Student: What chemical problem does this site on the universal stress protein from Bacillota pose for a binder?

Tutor: It presents a strand whose backbone can take hydrogen-bonding partners, flanked by helices and loops that mix greasy side chains with charged ones. A binder has to cover the nonpolar surface while compensating the polar groups for the water it displaces. All the structures and binding effects we discuss are computed, not measured.

Student: The target sequence is: MYSHILVAVDGSDNAFRAAQEAIKIAKLSQTSMVEIVYVVNVEKVKNELLRAGSPETMELARQRKIAPVEQALTAAQVSFQTTILKGTPGPEIVRYANEKQVDLVVIGSRGLNRFQEMVLGSVSHKVMKRVQCPALVVK

The starting design, a 77-residue minibinder, is: SEELKKLLKKVNPDFEEDEEAKELGFLWQLKLEGPEPAIRVGFNEYGRVIALVDVSKASDKLVDDFMKAVYEYVELQ

Predicted structure:
């Protein structure tokens, strides 16, 4: 059914909940691969380095953001790979998903507030609007 | 459009038109409890299915049935 599922990960609780839903879908669909995508935001690298104190600590912090999702996929016995992209997260996720012709994009969000105003986040909004496959936004 | 609506009604007959988020492309919603929907679904400007799911409200079975309906719709295209 869904053969190639892309899951966007940024270390947030919303992204982790989205990954958990992607795992459930993958198990029911006999998915060939779940692809974890993490985008290094080049416009924020300076602040990230200042907080981390070194490039090595910065990379460890990124791995800690990704590791829970990798561990969940391993525990569920779902085939996966992890891909690191560089750029502006929304546009880069859209470009990659469309280039690879993925079957489903799964991404986390806070959803809409009680006034039905946009609180999805700029990344999830861009992905939802521009991908060339079904998009599942999880809150 | 009519095909997805039929599939959604099979998942739950209470799927209704989404009058509040149409500008975002959402056409149908499912409210279970309270004022906020458990699921919103519609299309982006490329005609691809978009869905917003609140997992604090939607059971695993509901989400599974919903995603099977989306897949079935995609296969009909």
């Amino acid at each position: 059914m869904y053969s190639h599922i892309l899951v966007a990960v940024d270390g947030s609780d919303n992204a982790f909940r989205a990954a958990q839903e992607a795992i459930k879908i993958a198990k029911l669909s006999q998915t060939s691969m779940v692809e974890i995508v993490y985008v290094v935001n080049v416009e924020k690298v300076k602040n990230e380095l200042l907080r981390a104190g070194s490039p090595e600590t910065m990379e460890l912090a990124r791995q800690r953001k990704i590791a829970p999702v990798e561990q969940a996929l391993t525990a569920a016995q779902v085939s996966f790979q992890t891909t690191i992209l560089k750029g502006t997260p929304g546009p880069e996720i859209v470009r990659y998903a469309n280039e690879k012709q993925v079957d489903l994009v799964v991404i986390g969000s806070r959803g809409l507030n009680r006034f039905q105003e946009m609180v999805l986040g700029s990344v999830s909004h861009k992905v939802m609007k521009r991908v060339q496959c079904p998009a599942l936004v999880v809150k | 459009s009519e095909e997805l609506k039929k599939l959604l009604k099979k998942v739950n007959p209470d799927f209704e038109e989404d009058e509040e988020a149409k500008e975002l492309g959402f056409l149908w919603q499912l409210k279970l409890e309270g004022p906020e929907p458990a699921i919103r679904v519609g299309f982006n400007e490329y005609g691809r299915v978009i869905a917003l799911v609140d997992v604090s409200k939607a059971s695993d079975k509901l989400v599974d049935d919903f995603m099977k309906a989306v897949y079935e719709y995609v296969e009909l295209q």

Each trial mutates the parent, meaning the best binder so far. Is the L52A variant predicted to be the better binder here?

Tutor: Yes, predicted better. In the binder's third strand, L52 rests against target G111 and V137, whereas alanine only grazes M118 and V137. Binder E20 also loses its hold on target Q116, and binder L24 leaves target L112. Lost contacts don't readily explain a gain, though leucine may crowd this spot. L52A is carried forward.

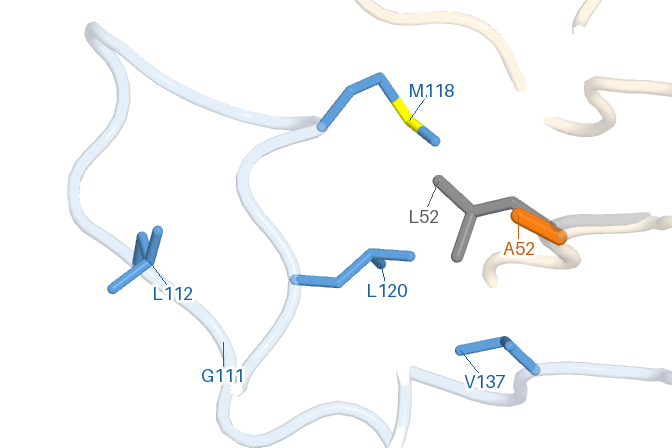
L52A near target G111, M118 and V137, with the old side chain gray, the new one orange and target residues blue. Here and below, any dashes link polar atoms that lie close in one sampled model; the description keeps to bonds found in a majority of the models.

Student: Does E36H/M67I leave the binder's affinity intact?

Tutor: No, predicted affinity drops sharply. Binder E36, in a loop, only brushes target E117, but M67, in the second helix, nestles among target Y2, I25, L104 and L136. The variant can't be placed reliably, so its contacts are unknown. Shorter, branched isoleucine may fit that hydrophobic patch poorly, but the two mutations aren't separated.

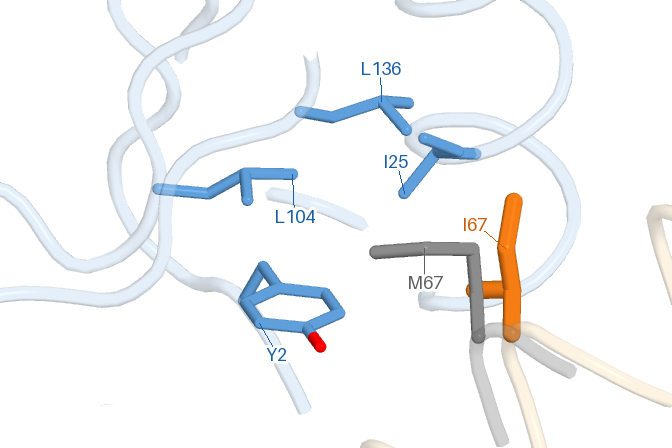
M67I among target Y2, I25, L104 and L136.

Student: Assuming N44I/D64Y were built, would it beat the parent at binding the target?

Tutor: Probably not; it is predicted to fall short. N44, in the binder's second strand, hydrogen-bonds to the backbone of target M128 and V131. Isoleucine still touches target K129 but can't make those bonds, and binder Y46 and R48 lose contacts around target Q132. In the second helix, Y64 adds target M1 to the existing L28 contact. The added packing apparently doesn't cover the losses.

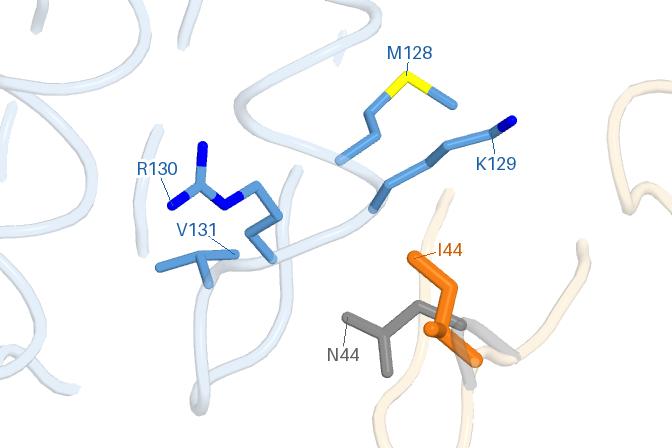
N44I beside target M128, K129, R130 and V131.

Student: Does N44H/D60E represent an improvement in binding?

Tutor: No, a large predicted regression. The parent has N44's backbone bonds and a salt bridge from D60, in its second helix, to target K24. No dependable bound arrangement emerges for the variant. Glutamate keeps the charge and histidine can hydrogen-bond, so altered reach or geometry may be the trouble at either position.

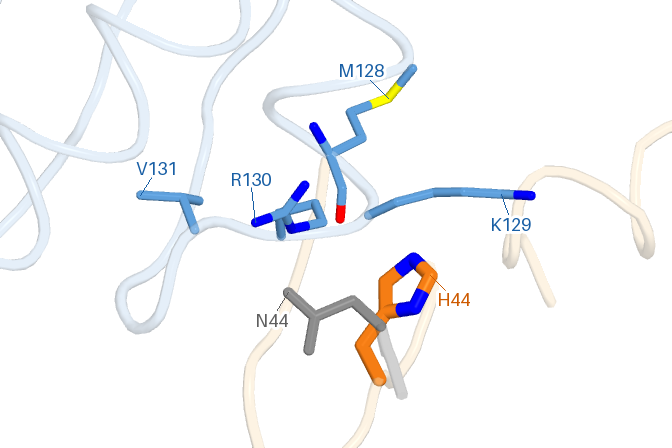
N44H beside target M128, K129, R130 and V131.

Student: How would you characterise the impact of Y71L on the bound state?

Tutor: The modelled bound state is strongly destabilised. Y71, in the binder's second helix, lies against target M1 and Y2, hydrogen-bonding to M1's backbone and, through its own backbone, to Y2. Leucine touches both residues but makes neither bond, suggesting that greasy contact alone is insufficient at the target's N-terminus.

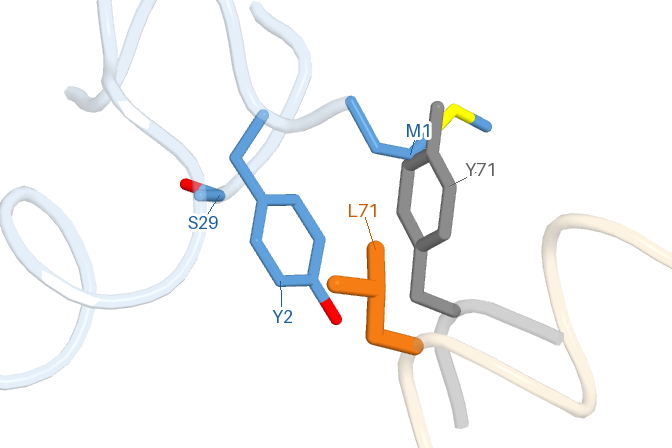
Y71L with target M1, Y2 and S29.

Student: Does N44I/D54A bind the target more tightly than the parent?

Tutor: No; predicted binding is far weaker. The binder gives up N44's amide and trims D54, a third-strand residue lying against target K139. The variant's position is too uncertain to read contacts from, and either loss could contribute.

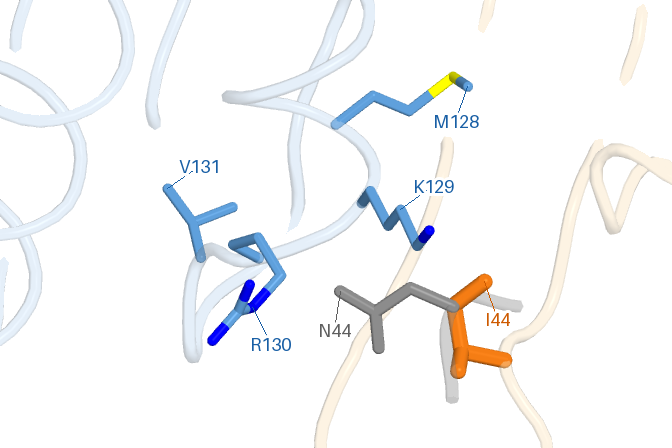
N44I, with the variant laid onto the parent's pose, near target M128, K129 and V131.

Student: Is L24K predicted to be the better binder?

Tutor: No, predicted comparable. Binder L24, in a loop, only skims target H125 and M128, and lysine finds no lasting partner. There seems to be little to lose here, and the parent stays.

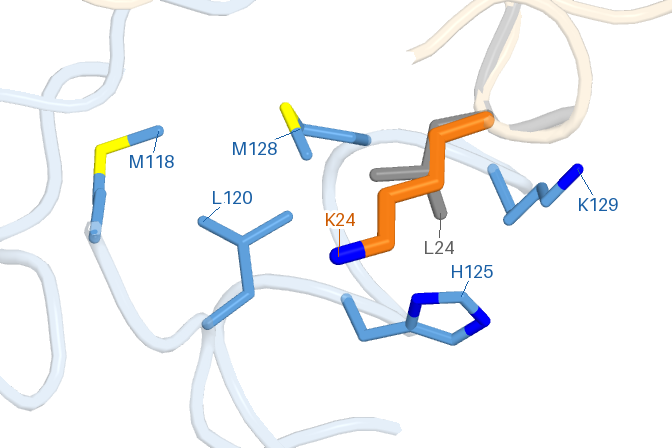
L24K near target M118, H125 and M128.

Student: Does E45S leave affinity intact?

Tutor: No, computed affinity drops steeply. Binder E45, in the loop after the second strand, lightly touches target K129 and R130, while serine gains a hydrogen bond to K129's backbone. Those contacts don't explain the drop. One possibility is that the negative charge matters beside two positive side chains, since electrostatic attraction doesn't require close packing.

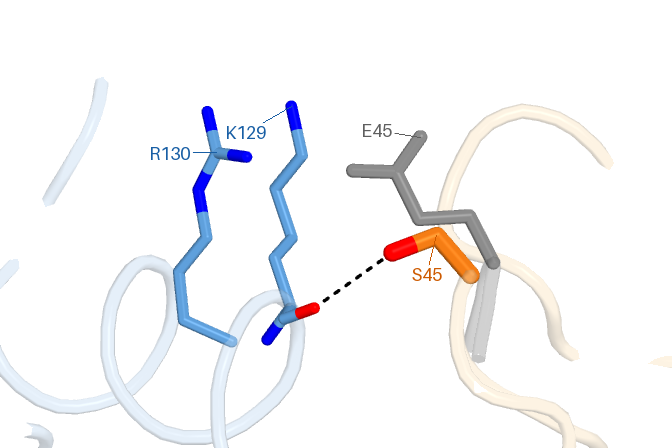
E45S beside target K129 and R130.

Student: If Y46W/A51I were built, would it beat the parent?

Tutor: Probably not; it is expected to fall far short. At binder loop position 46, tryptophan still covers target R130 and Q132, but the hydrogen bond shifts to R130's backbone. In the third strand, I51 keeps the backbone pairing with target A135 and V137 and now touches L136, which binder M67 loses. Isoleucine may be displacing M67, although tryptophan could share the blame.

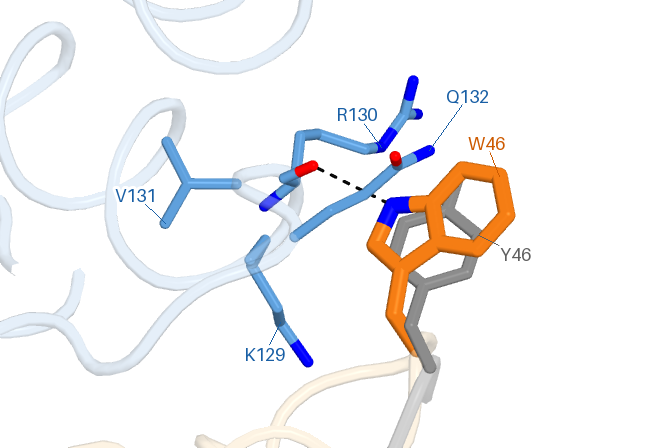
Y46W beside target R130 and Q132.

Student: Is N44V/A51I an improvement in binding?

Tutor: No, a large regression in the prediction, with no trustworthy pose to inspect. Valine lacks the amide that binder N44 offers the target backbone, and isoleucine adds bulk where binder A51 pairs with the target strand. Both positions have featured in earlier losses, but this trial isolates neither.

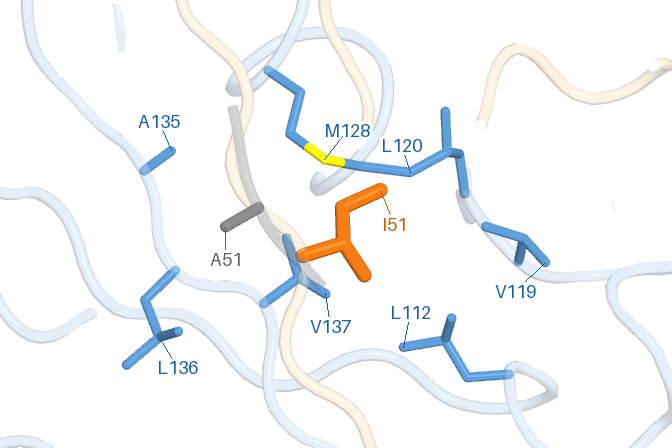
A51I near target A135, L136 and V137.

Student: What does L24F/F26W do to the bound state?

Tutor: The modelled bound state is about as stable as before. Both are binder loop positions: F24 trades glancing contacts for packing against target Q116, and W26 sits on target M128 just as phenylalanine does. The larger rings seem to be accommodated without benefit, and they aren't kept.

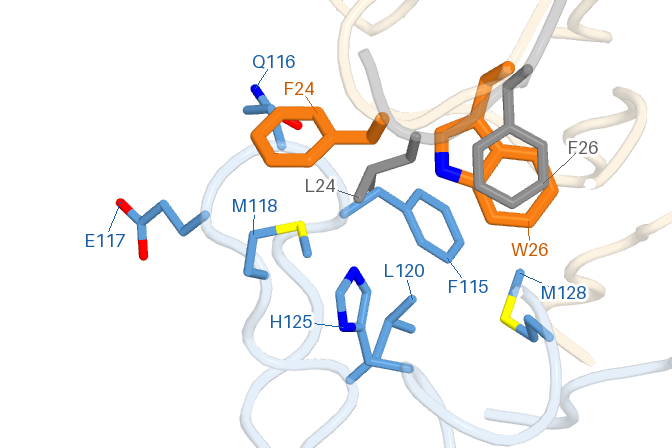
L24F/F26W near target Q116, H125 and M128.

Student: Does D64I/F66L bind more tightly than the parent?

Tutor: Yes, it is predicted to bind more tightly. Both positions lie in the binder's second helix. D64 touches only target L28, whereas isoleucine reaches K24, I25 and L28, and binder K68 now meets L28 too. A nonpolar side chain plausibly suits this helix face, including the hydrocarbon stem of its lysine. Position 66 has no persistent target contact before or after, but F66L could act indirectly, so the credit belongs to the pair. The parent becomes L52A/D64I/F66L.

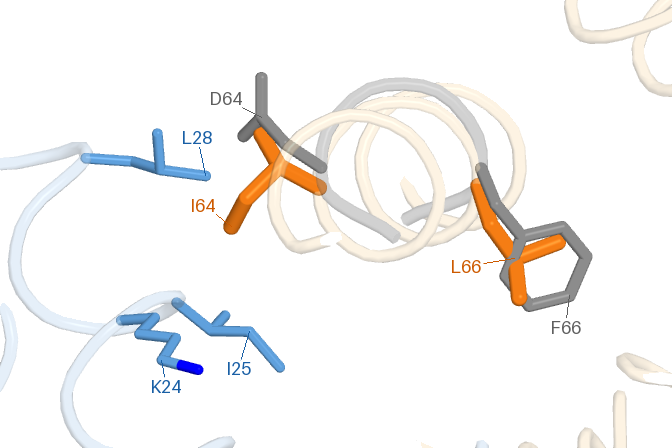
D64I/F66L with target K24, I25 and L28.

Student: Is E36W predicted to be better than this new parent?

Tutor: No, predicted comparable. In this parent, binder E36 leans on target R114 and hydrogen-bonds to its backbone. Tryptophan rests on target E117 instead, apparently an even exchange along that loop.

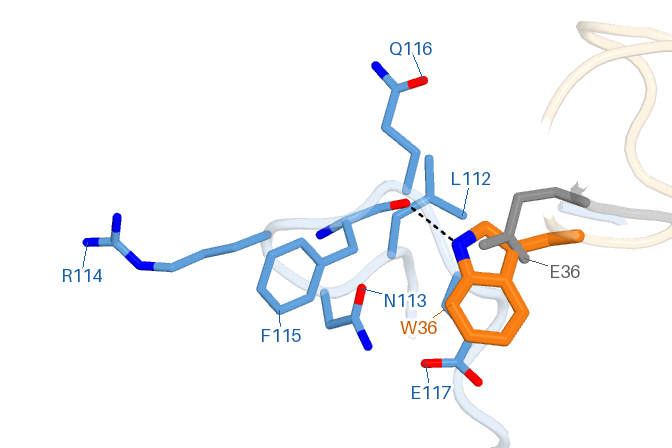
E36W near target R114, Q116 and E117.

Student: Does D54W/Y71M leave affinity intact?

Tutor: Yes, predicted affinity is intact, though the parent stays. Binder W54 still lies against target K139, without the salt bridge that D54 makes in this parent. Binder M71 loses the hydrogen bond to target M1 but keeps the packing on M1 and Y2, along with its backbone bond to Y2. Leucine loses that last bond, which may help explain the contrast, although the parents differ too.

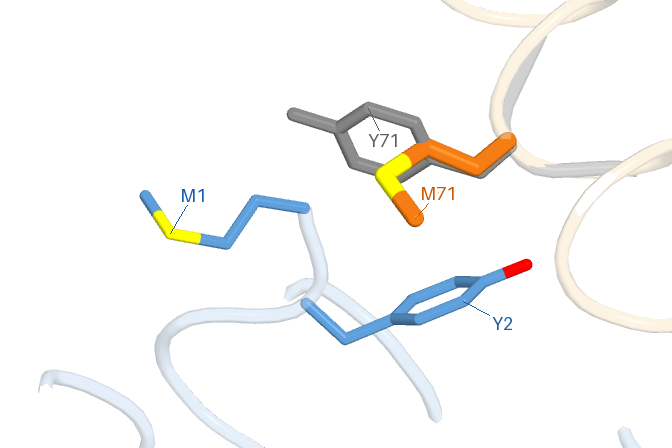
Y71M beside target M1 and Y2.

Student: Would L24F, built on its own, beat the parent?

Tutor: Probably not; they are predicted to be even. Binder L24 flits past several target residues, including M118, H125 and M128, while phenylalanine settles against H125. A firmer contact from this loop position seems to add little.

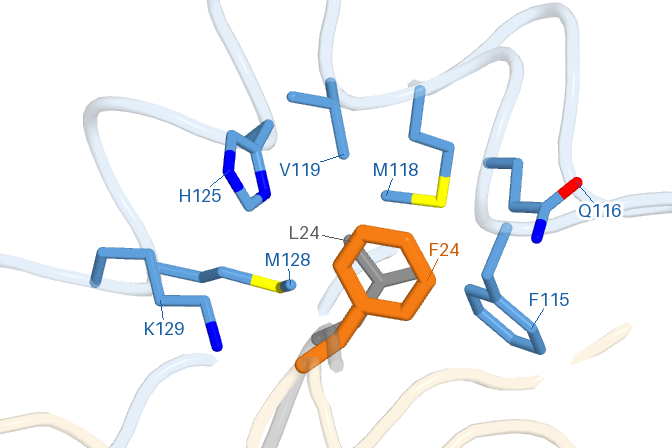
L24F near target M118, H125 and M128.

Student: Does A52I represent an improvement?

Tutor: No; computed binding is neither better nor worse. Binder A52 touches target M118 in this parent. Isoleucine contacts target V137 and K139 instead, and binder D54 loses its salt bridge to K139, so gains and losses may cancel. Since isoleucine is as large as leucine, size alone can't readily explain the benefit of L52A; shape may matter. Alanine stays.

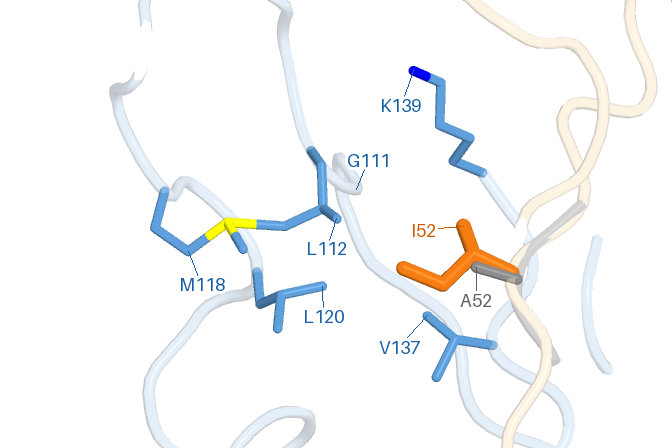
A52I near target M118, V137 and K139.

Student: How would you characterise the impact of E23D on the bound state?

Tutor: Its predicted stability is essentially unaltered. Binder E23, in a loop, hardly reaches target K129, and the shorter aspartate keeps the charge while making no regular contact. The position looks peripheral.

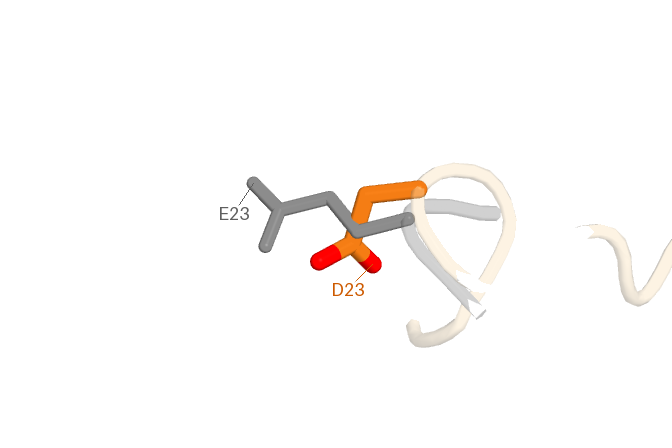
E23D, with no target residue close enough to be drawn.

Student: Does N44F bind more tightly than the parent?

Tutor: No; predicted binding is weaker. Phenylalanine lies against target M128 but forfeits the hydrogen bonds to the M128 and V131 backbone. Binder Y46 also loses its packing on target R130 and Q132, and binder R48 its bond to Q132's backbone, just as with N44I/D64Y. Here position 44 changes alone, which supports the inference that asparagine both grips the target and positions its own neighbours.

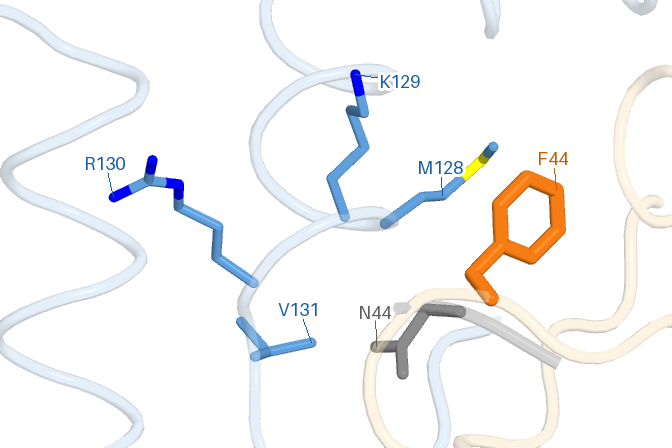
N44F beside target M128, K129, R130 and V131.

Student: Is E36D/Y71M predicted to be the better binder?

Tutor: No, predicted comparable. Binder D36 preserves the packing and backbone hydrogen bond at target R114 and also touches N113. Binder M71 again gives up the bond to target M1 while keeping its packing and its bond to Y2. Most interactions survive, which may be why little changes. The parent stays.

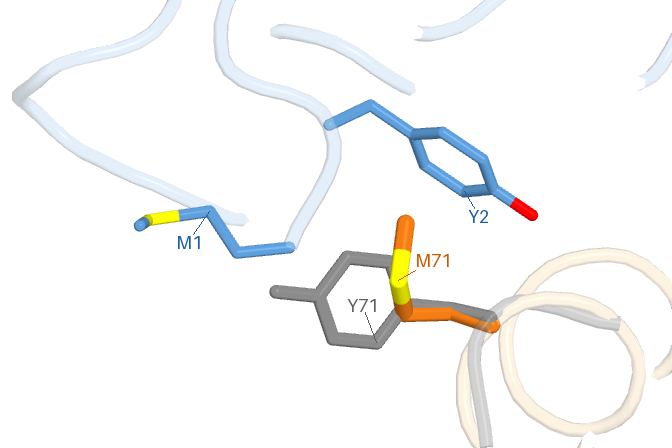
Y71M next to target M1 and Y2.

Student: Which design comes out best overall?

Tutor: L52A/D64I/F66L, which is predicted to bind far better than the starting design and has a confidently modelled interface. Its sequence is: SEELKKLLKKVNPDFEEDEEAKELGFLWQLKLEGPEPAIRVGFNEYGRVIAAVDVSKASDKLVIDLMKAVYEYVELQ

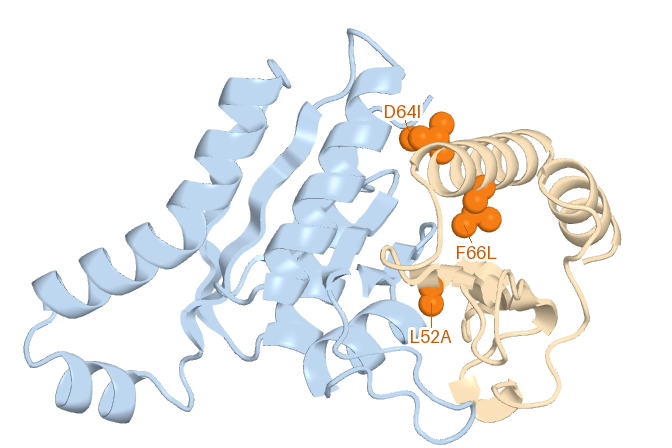
The whole final complex, with the target pale blue, the binder pale orange and the side chains of L52A/D64I/F66L as orange spheres.

Student: So what does this target want from a binder?

Tutor: The predictions favor a paired strand supported on both sides. Binder V49, A51, V53 and V55 make backbone hydrogen bonds with target A135, V137 and K139. Alanine is the safer choice at binder position 51, since both pairs containing isoleucine there fare badly. At 52, alanine is preferred to leucine, and isoleucine does about as well as alanine.

On one side, they favor precise polar chemistry: asparagine at binder position 44 for the backbone of target M128 and V131, and glutamate at 45, which forms a salt bridge with target R130 in the final design. On the other, they favor a hydrophobic helix face, with binder I64, introduced alongside L66, against target K24, I25 and L28, and binder M67 among target Y2, I25, L104 and L136. Binder position 71 covers target M1 and Y2 with tyrosine, and methionine is tolerated in the pairs tried.

The predictions argue against replacing binder N44, putting serine at 45 or leucine at 71, and, less certainly, branching at 67. Binder loop positions 23, 24, 26 and 36 accept several substitutions, but none brings a predicted gain in binding.